Mutating an antibody Fv against a HicB-like antitoxin

The target is a Bacillales protein, or one domain of it, resembling the HicB antitoxins of toxin-antitoxin systems. Its site combines strands, helices and acidic loops.

Target sequence: MIKAYTYPVIFALEDTETDEGDFPVYIRIPDLMDAGFSFAASAGNTEDDILAIASDCMKMSLADGLRRDLQAPIASKLDNVDLKRHLSRYDDEDINLKSIAIEWIKTEV

Starting Fv: VH: EVQLVQSGAEVKKPGASVKVSCKASGYVITHYNLYWVRQAPGQGLEWIGEINPFLEKTNFNEKFKSRATLTVDTSTSTAYLELSSLRSEDTAVYYCARGPFEFYWGQGTLVTVSS VL: DIQMTQSPSSLSASVGDRVTITCKASQNVGSRLAWFQQKPGKAPKGLIRSAKVLLSGVPSRFSGSGSGTDFTLTISSLQPEDFATYYCQQNYYNTMTFGQGTKVEIK

Folding the sequences together gives this model.
């Protein structure tokens, strides 16, 4: 049975331009990551259709986790504490963020 | 419903400063960038700058960099543009806007600079 | 500094006409281009992002195309509510500039 899922997705823009003149964009689906779903993160750049990449990432992550009998989590509101927790990994990786944006992405599995 | 509600019209003399507010509702203000754009009477749109409210990082049009300050008070979900050393050519409607995926605009704030 | 040049600066058209507006960037902006509509006395309204992605609630008669330096906004069948000024806007990382606008008027 096809079911729709909607989760907030963090798009994090890195401050370092690539040699091609674009900027890396990191994609994280925090609720799926916290619930132990694999493949709940991806990356692209400012030249990509980044919302489409996120939708595909979410679809694949959900398909894999649900096949493994993981329970789909309840979507979070991503308040400032949640954002700080999820973004702190970039500090540990010495990645300097320029901007973030959150978008609610819907997919069907 | 996403809304950006701006402060009322201002009349200023050359050399003064103005501070325009933009109150956000219907979303979490730290989730998106805020942009400031102005439009002089009968003219097109001109970008002033942007702020990421969570990172508190700003980026400005070089034309305004020395005179503009962008801030956000997350506790009141309100963004501010302060423009100093006003001149008559700063007379414009000032807009705040949210992006980058969907765009929502404030109603605009007329700032008139005249002697 | 990236300059955006729109053509034409104004045009007259009738309801039902196909309207095409072009926008040229002074340098390659990839697909980082948006289109906005503005009616007199109103704030702008977003139409398209990323050159061709239609924003929520925007009628399907609006479409965008192009990449690099040359971009086009098309209205396939002009409606009475489409008489407005249209702006392109590049959003290359950390810079933003608008075209000078294209006024679409009723013939």
């Amino acid at each position: 049975m096809i079911k729709a899922y909607t989760y907030p997705v963090i798009f994090a823009l890195e401050d370092t331009e690539t040699d091609e003149g674009d900027f890396p964009v990191y994609i994280r689906i925090p609720d799926l990551m916290d619930a132990g779903f694999s493949f709940a993160a991806s990356a692209g750049n400012t030249e990509d259709d980044i919302l489409a990449i996120a939708s595909d990432c979410m679809k694949m992550s959900l398909a894999d986790g649900l096949r493994r009998d993981l329970q789909a989590p309840i979507a979070s509101k991503l308040d400032n504490v949640d954002l700080k927790r999820h973004l702190s990994r970039y500090d540990d990786e010495d990645i300097n963020l320029k901007s973030i944006a959150i978008e609610w992405i819907k997919t069907e599995v | 419903e996403v809304q950006l509600v701006q402060s009322g019209a201002e009349v200023k003399k050359p050399g003064a400063s103005v501070k325009v507010s933009c109150k956000a509702s219907g979303y979490v203000i730290t989730h998106y960038n805020l942009y400031w754009v102005r439009q002089a009477p009968g003219q097109g749109l001109e970008w002033i700058g942007e702020i990421n409210p969570f990172l508190e990082k700003t980026n400005f049009n070089e034309k305004f960099k020395s005179r503009a300050t962008l801030t956000v008070d997350t506790s009141t979900s309100t963004a501010y543009l302060e423009l100093s050393s006003l001149r008559s050519e700063d007379t414009a409607v000032y807009y705040c806007a949210r992006g980058p995926f969907e765009f929502y605009w404030g109603q605009g704030t007329l700032v008139t600079v005249s002697s | 500094d990236i300059q955006m040049t729109q053509s034409p600066s104004s045009l007259s058209a009738s309801v039902g006409d196909r309207v095409t507006i072009t926008c040229k960037a002074s340098q390659n902006v990839g697909s980082r281009l948006a289109w906005f509509q503005q009616k007199p006395g109103k704030a702008p309204k977003g139409l398209i992002r990323s050159a061709k992605v239609l924003l929520s609630g925007v009628p399907s008669r609006f479409s965008g195309s192009g990449s690099g330096t040359d971009f086009t906004l098309t209205i396939s069948s002009l409606q009475p509510e489409d008489f407005a000024t249209y702006y392109c806007q590049q959003n290359y990382y950390n810079t933003m500039t608008f075209g000078q606008g294209t006024k679409v008027e009723i013939k």

Numbering runs sequentially along each chain rather than by an antibody scheme. Initially, the heavy chain covers the target's S99–E103 strand and nearby helices, while the light chain reaches loop residues G21, F23 and E47. All structures and binding outcomes here come from computation, not measurement.

1. Heavy-chain P100L, in CDR-H3, brings a large predicted loss. The proline rests against target A101, whereas the leucine mutant cannot be placed reliably on the target. The loop may need proline's rigidity or compactness.

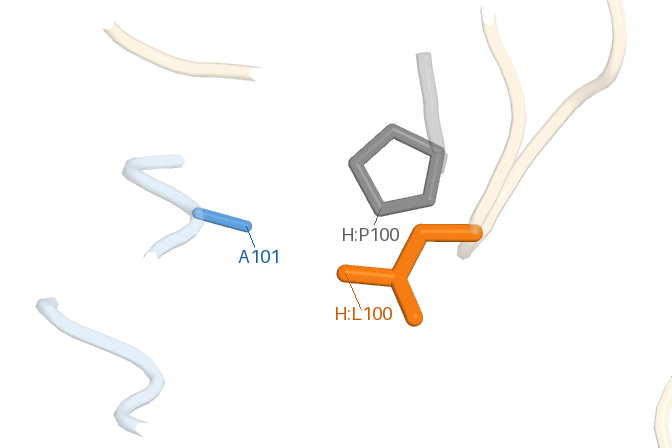
Heavy-chain P100L beside target A101, with the old side chain gray, the new one orange and target residues blue. In every panel, a dashed line is a polar contact in that particular model; only those that persist from model to model count as bonds in the text.

2. With light-chain S31K, in CDR-L1, predicted affinity rises. Serine only grazes target E47; lysine forms a salt bridge with it and makes a backbone hydrogen bond to G21. The pose shifts, and light-chain R32 pairs with target D15. Positive charge seems to suit these acidic loops. This becomes the running best.

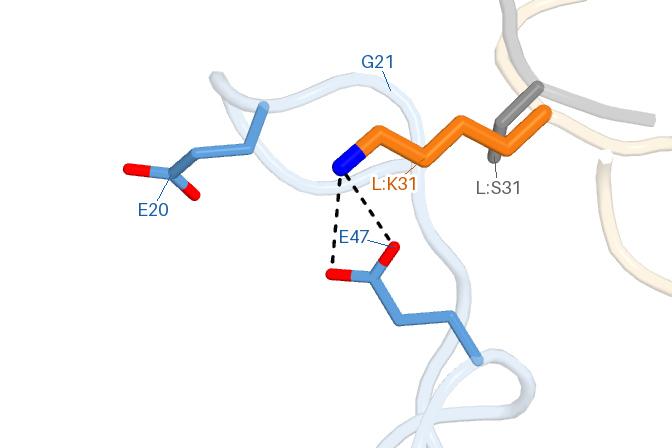
Light-chain S31K near target E20, G21 and E47, with the old binder overlaid on the new pose.

3. Heavy-chain Y32H (CDR-H1) with light-chain K31T and Y93R (CDR-L3) leaves computed binding about level. H32 keeps tyrosine's contacts with target A101 and I102 but not E103. T31 trades the E47 salt bridge for hydrogen bonds, while R93 gives up packing against D15 and F23 and pairs with E17. Gains and losses may cancel in the shifted pose, and the running best stands.

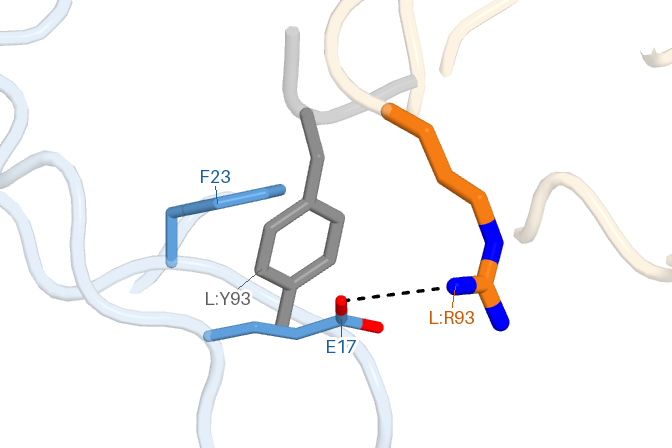
Light-chain Y93R near target E17 and F23, with the old binder overlaid on the new pose.

4. Combining heavy-chain Y32H and F101L (CDR-H3) with light-chain Y93I gives a predicted gain. H32 again lets go of target E103. L101 keeps F11 and I50 and reaches L13, leaving L51, A101 and E103. I93 retains only tyrosine's contact with D15. Smaller side chains may fit better, but no single mutation can be credited. All three are carried forward.

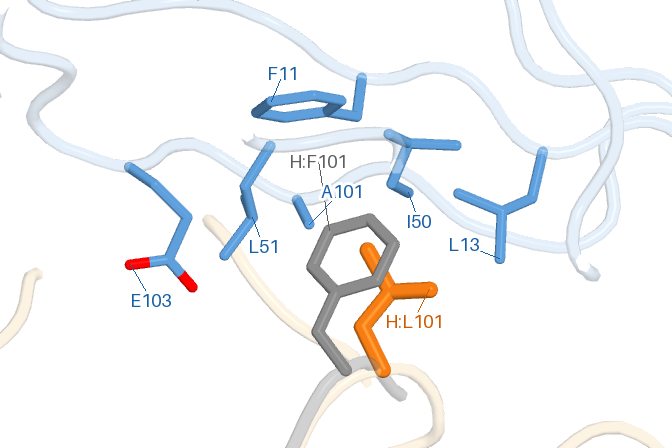
Heavy-chain F101L among target F11, L13, I50, L51, A101 and E103.

5. Heavy-chain L101Y sends computed binding down. Tyrosine recovers the original phenylalanine's contacts with target L51, A101 and E103, but loses L13, and the pose shifts. This largely hydrophobic patch may prefer leucine to a bulky ring with a hydroxyl. Leucine stays.

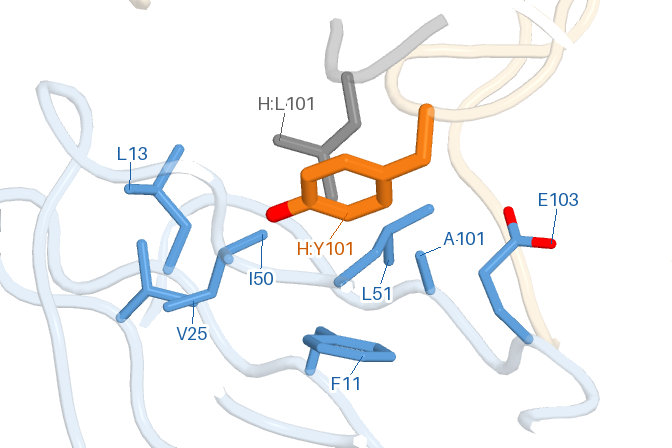
Heavy-chain L101Y among target F11, L13, I50, L51, A101 and E103.

6. For light-chain I93W, predicted affinity falls sharply. Both residues lie against target D15, but the mutant loses the hydrogen bonds from light-chain K31 and R32 to the target's G21 and E14 backbone. The large indole may disturb neighbouring CDR-L1, and isoleucine remains.

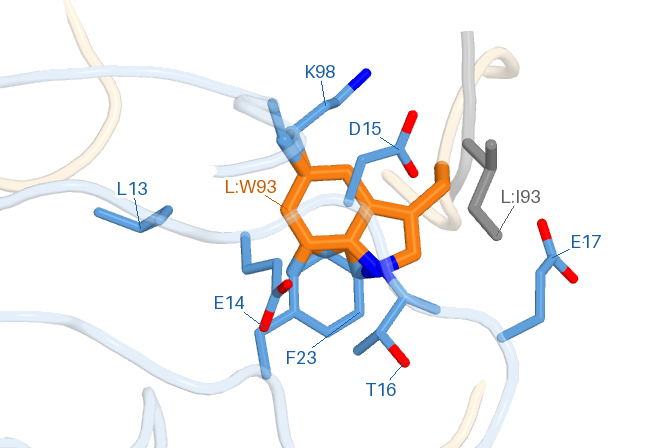
Light-chain I93W near target D15, E17, F23 and K98.

7. Light-chain Y92P, in CDR-L3, produces a large predicted loss. Tyrosine hydrogen-bonds to target E17 and lies against both it and F23; proline merely brushes F23 and K98. Losing the ring and hydroxyl probably matters, and proline may also bend the loop. The running best is unchanged.

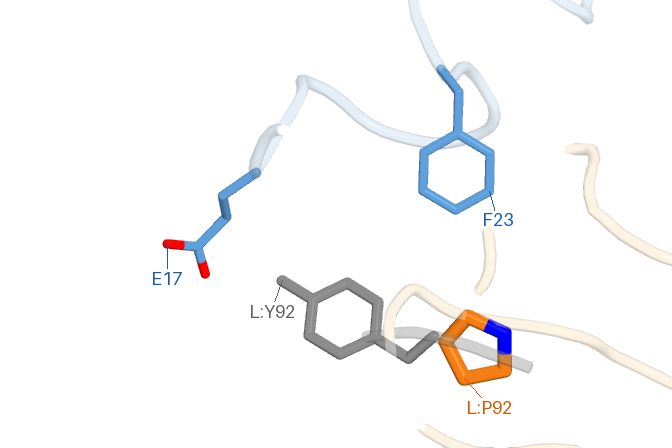
Light-chain Y92P beside target E17 and F23.

8. With light-chain K31T alone, computed binding drops steeply. Threonine still touches target E47 but loses the salt bridge and lysine's contacts with G21 and D22. Length and charge appear valuable, so lysine is kept. In mutant 3, threonine's hydrogen bonds or the accompanying mutations may have compensated.

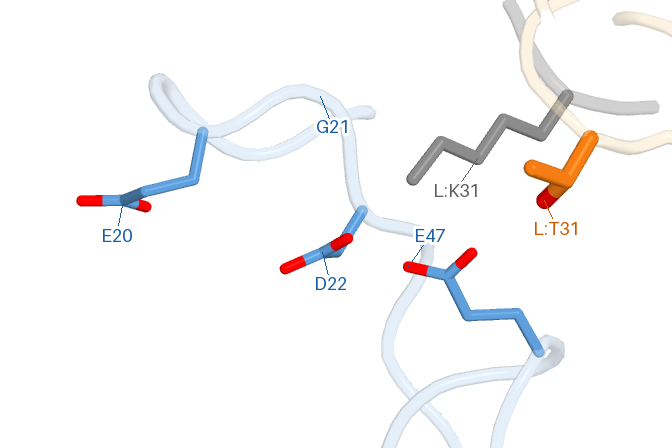
Light-chain K31T near target E20, G21, D22 and E47.

9. Predicted affinity falls a long way with light-chain G30N, in CDR-L1. Glycine hardly meets the target, while asparagine hydrogen-bonds to E17 and the G21 backbone. However, light-chain K31 loses its own bond to G21. The loop may depend on glycine's small size or flexibility, and glycine stays.

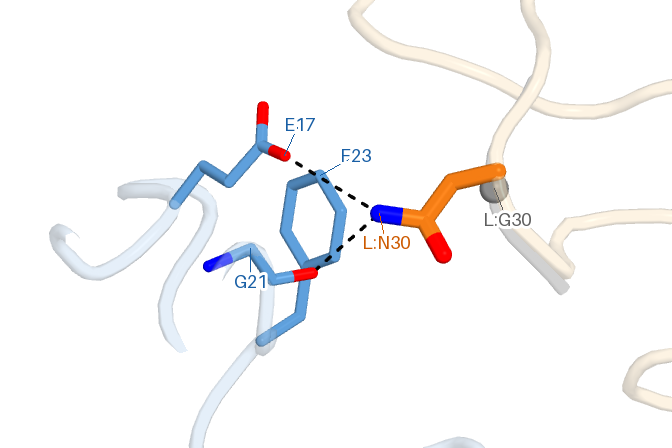
Light-chain G30N near target E17, G21 and F23, with the old binder overlaid on the new pose.

10. Light-chain S50Y, in CDR-L2, sends computed binding up. Serine touches only target E47; tyrosine lies along E47 and D48 and hydrogen-bonds to D22 and the F23 backbone. Light-chain K31 and R32 gain salt bridges to D22 and E47, respectively. The ring plausibly fills space between the acidic loops. This is the new running best.

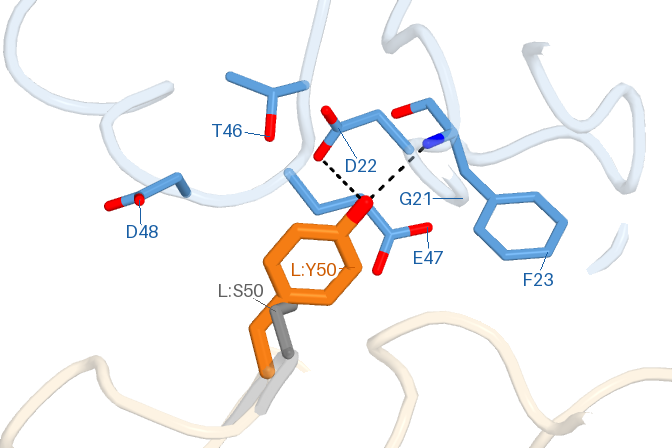
Light-chain S50Y near target D22, F23, E47 and D48.

11. Heavy-chain L55P, in CDR-H2, gives a large predicted loss. Leucine makes a hydrophobic contact with target L97, but proline yields no trustworthy model of the complex. Its backbone restriction may distort the loop, and the mutation is dropped.

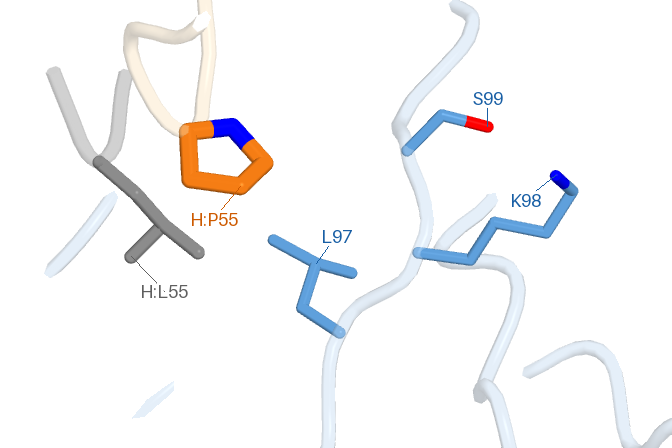
Heavy-chain L55P beside target L97, K98 and S99.

12. With light-chain I93S, predicted affinity plunges. Isoleucine now lies against target D15 and F23, whereas serine holds no lasting contact, and light-chain R32 loses its bridge to E47. Taken with the tryptophan result, this suggests the position needs bulk, within limits. Isoleucine is retained.

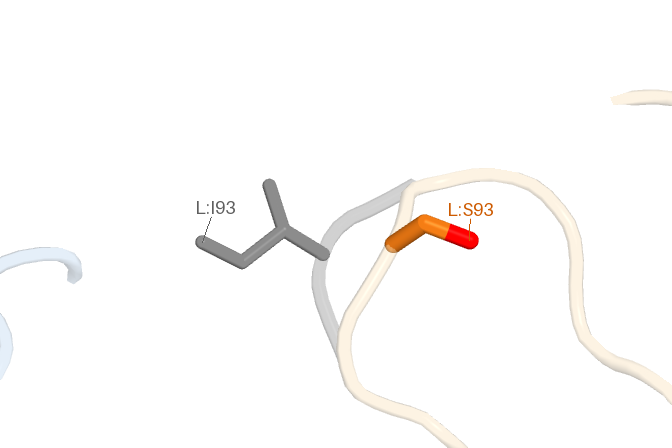
Light-chain I93S, with the old binder overlaid on the new pose and no target residue close enough to draw.

13. Computed binding goes far down with heavy-chain N52D, in CDR-H2. Both residues only skim target K98 and S99, so direct contacts explain little. Heavy-chain N33 loses its hold on those residues, and added negative charge may be unwelcome against an acidic target. Asparagine stays.

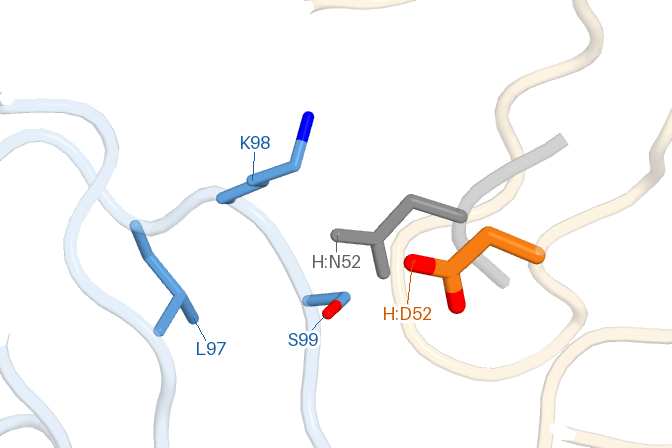
Heavy-chain N52D near target L97, K98 and S99.

14. Light-chain R32L, in CDR-L1, causes a large predicted loss. Leucine keeps the packing against target F23 and K98, but loses salt bridges to D15 and E47 and a hydrogen bond to the E14 backbone. That network apparently outweighs any repulsion between arginine and K98, and arginine remains.

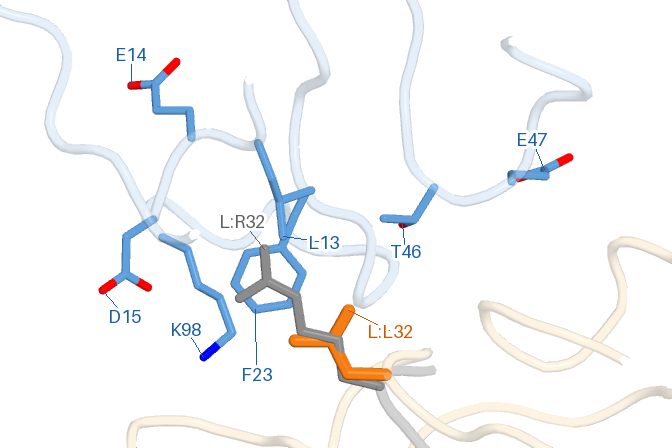
Light-chain R32L among target E14, D15, F23, E47 and K98.

15. Light-chain Y50F leaves predicted affinity essentially unchanged. The hydrogen bonds to target D22 and F23 disappear, and the ring meets T46 instead of E47 and D48. Aromatic bulk may matter more than the hydroxyl, although new light-chain salt bridges, including K31 to target E47, could compensate. The running best keeps tyrosine.

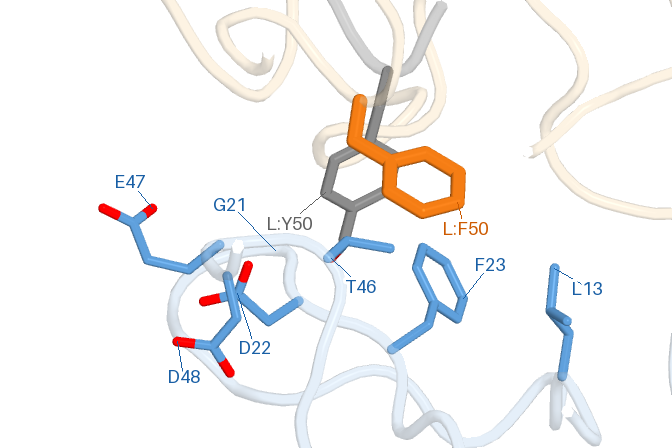
Light-chain Y50F near target D22, F23, T46, E47 and D48.

16. With heavy-chain L55F, computed binding goes down. Phenylalanine keeps target L97 and adds L87 and Y90, but neighbouring heavy-chain F54 loses I100, and heavy-chain H31 loses L78. The ring may reach farther at its neighbours' expense, so leucine stays.

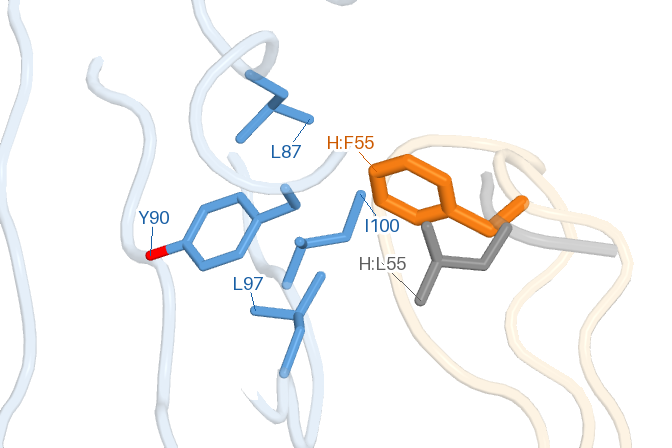
Heavy-chain L55F near target L87, Y90, L97 and I100.

The overall best is mutant 10, carrying heavy-chain Y32H and F101L with light-chain S31K, S50Y and Y93I. Its predicted affinity is far above the starting design's, and its interface is modelled with confidence.

Final Fv: VH: EVQLVQSGAEVKKPGASVKVSCKASGYVITHHNLYWVRQAPGQGLEWIGEINPFLEKTNFNEKFKSRATLTVDTSTSTAYLELSSLRSEDTAVYYCARGPLEFYWGQGTLVTVSS VL: DIQMTQSPSSLSASVGDRVTITCKASQNVGKRLAWFQQKPGKAPKGLIRYAKVLLSGVPSRFSGSGSGTDFTLTISSLQPEDFATYYCQQNYINTMTFGQGTKVEIK

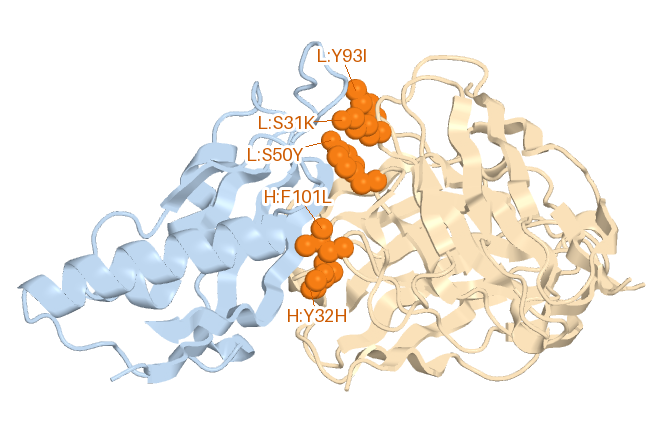
The final complex, with the target pale blue, the binder pale orange and side chains that differ from the start as orange spheres.

Against the target's acidic loops, the predictions favor positive charge at light-chain 31 and 32, an aromatic ring at 50, tyrosine at 92 beside target E17 and F23, and a mid-sized hydrophobic residue at 93. Against its hydrophobic surfaces, they favor heavy-chain P100 by target L13, L101 by F11 and I50, and L55 by L97. Heavy-chain H31, H32 and F54 also carry contacts, though none was tested alone.

The predictions argue against proline at heavy-chain 55 or light-chain 92, aspartate at heavy-chain 52, and replacing light-chain G30 or heavy-chain P100 with the larger residues tried. They also disfavor enlarging heavy-chain L55 or L101 or light-chain I93 to the rings tried on the later designs, each of which costs contacts elsewhere.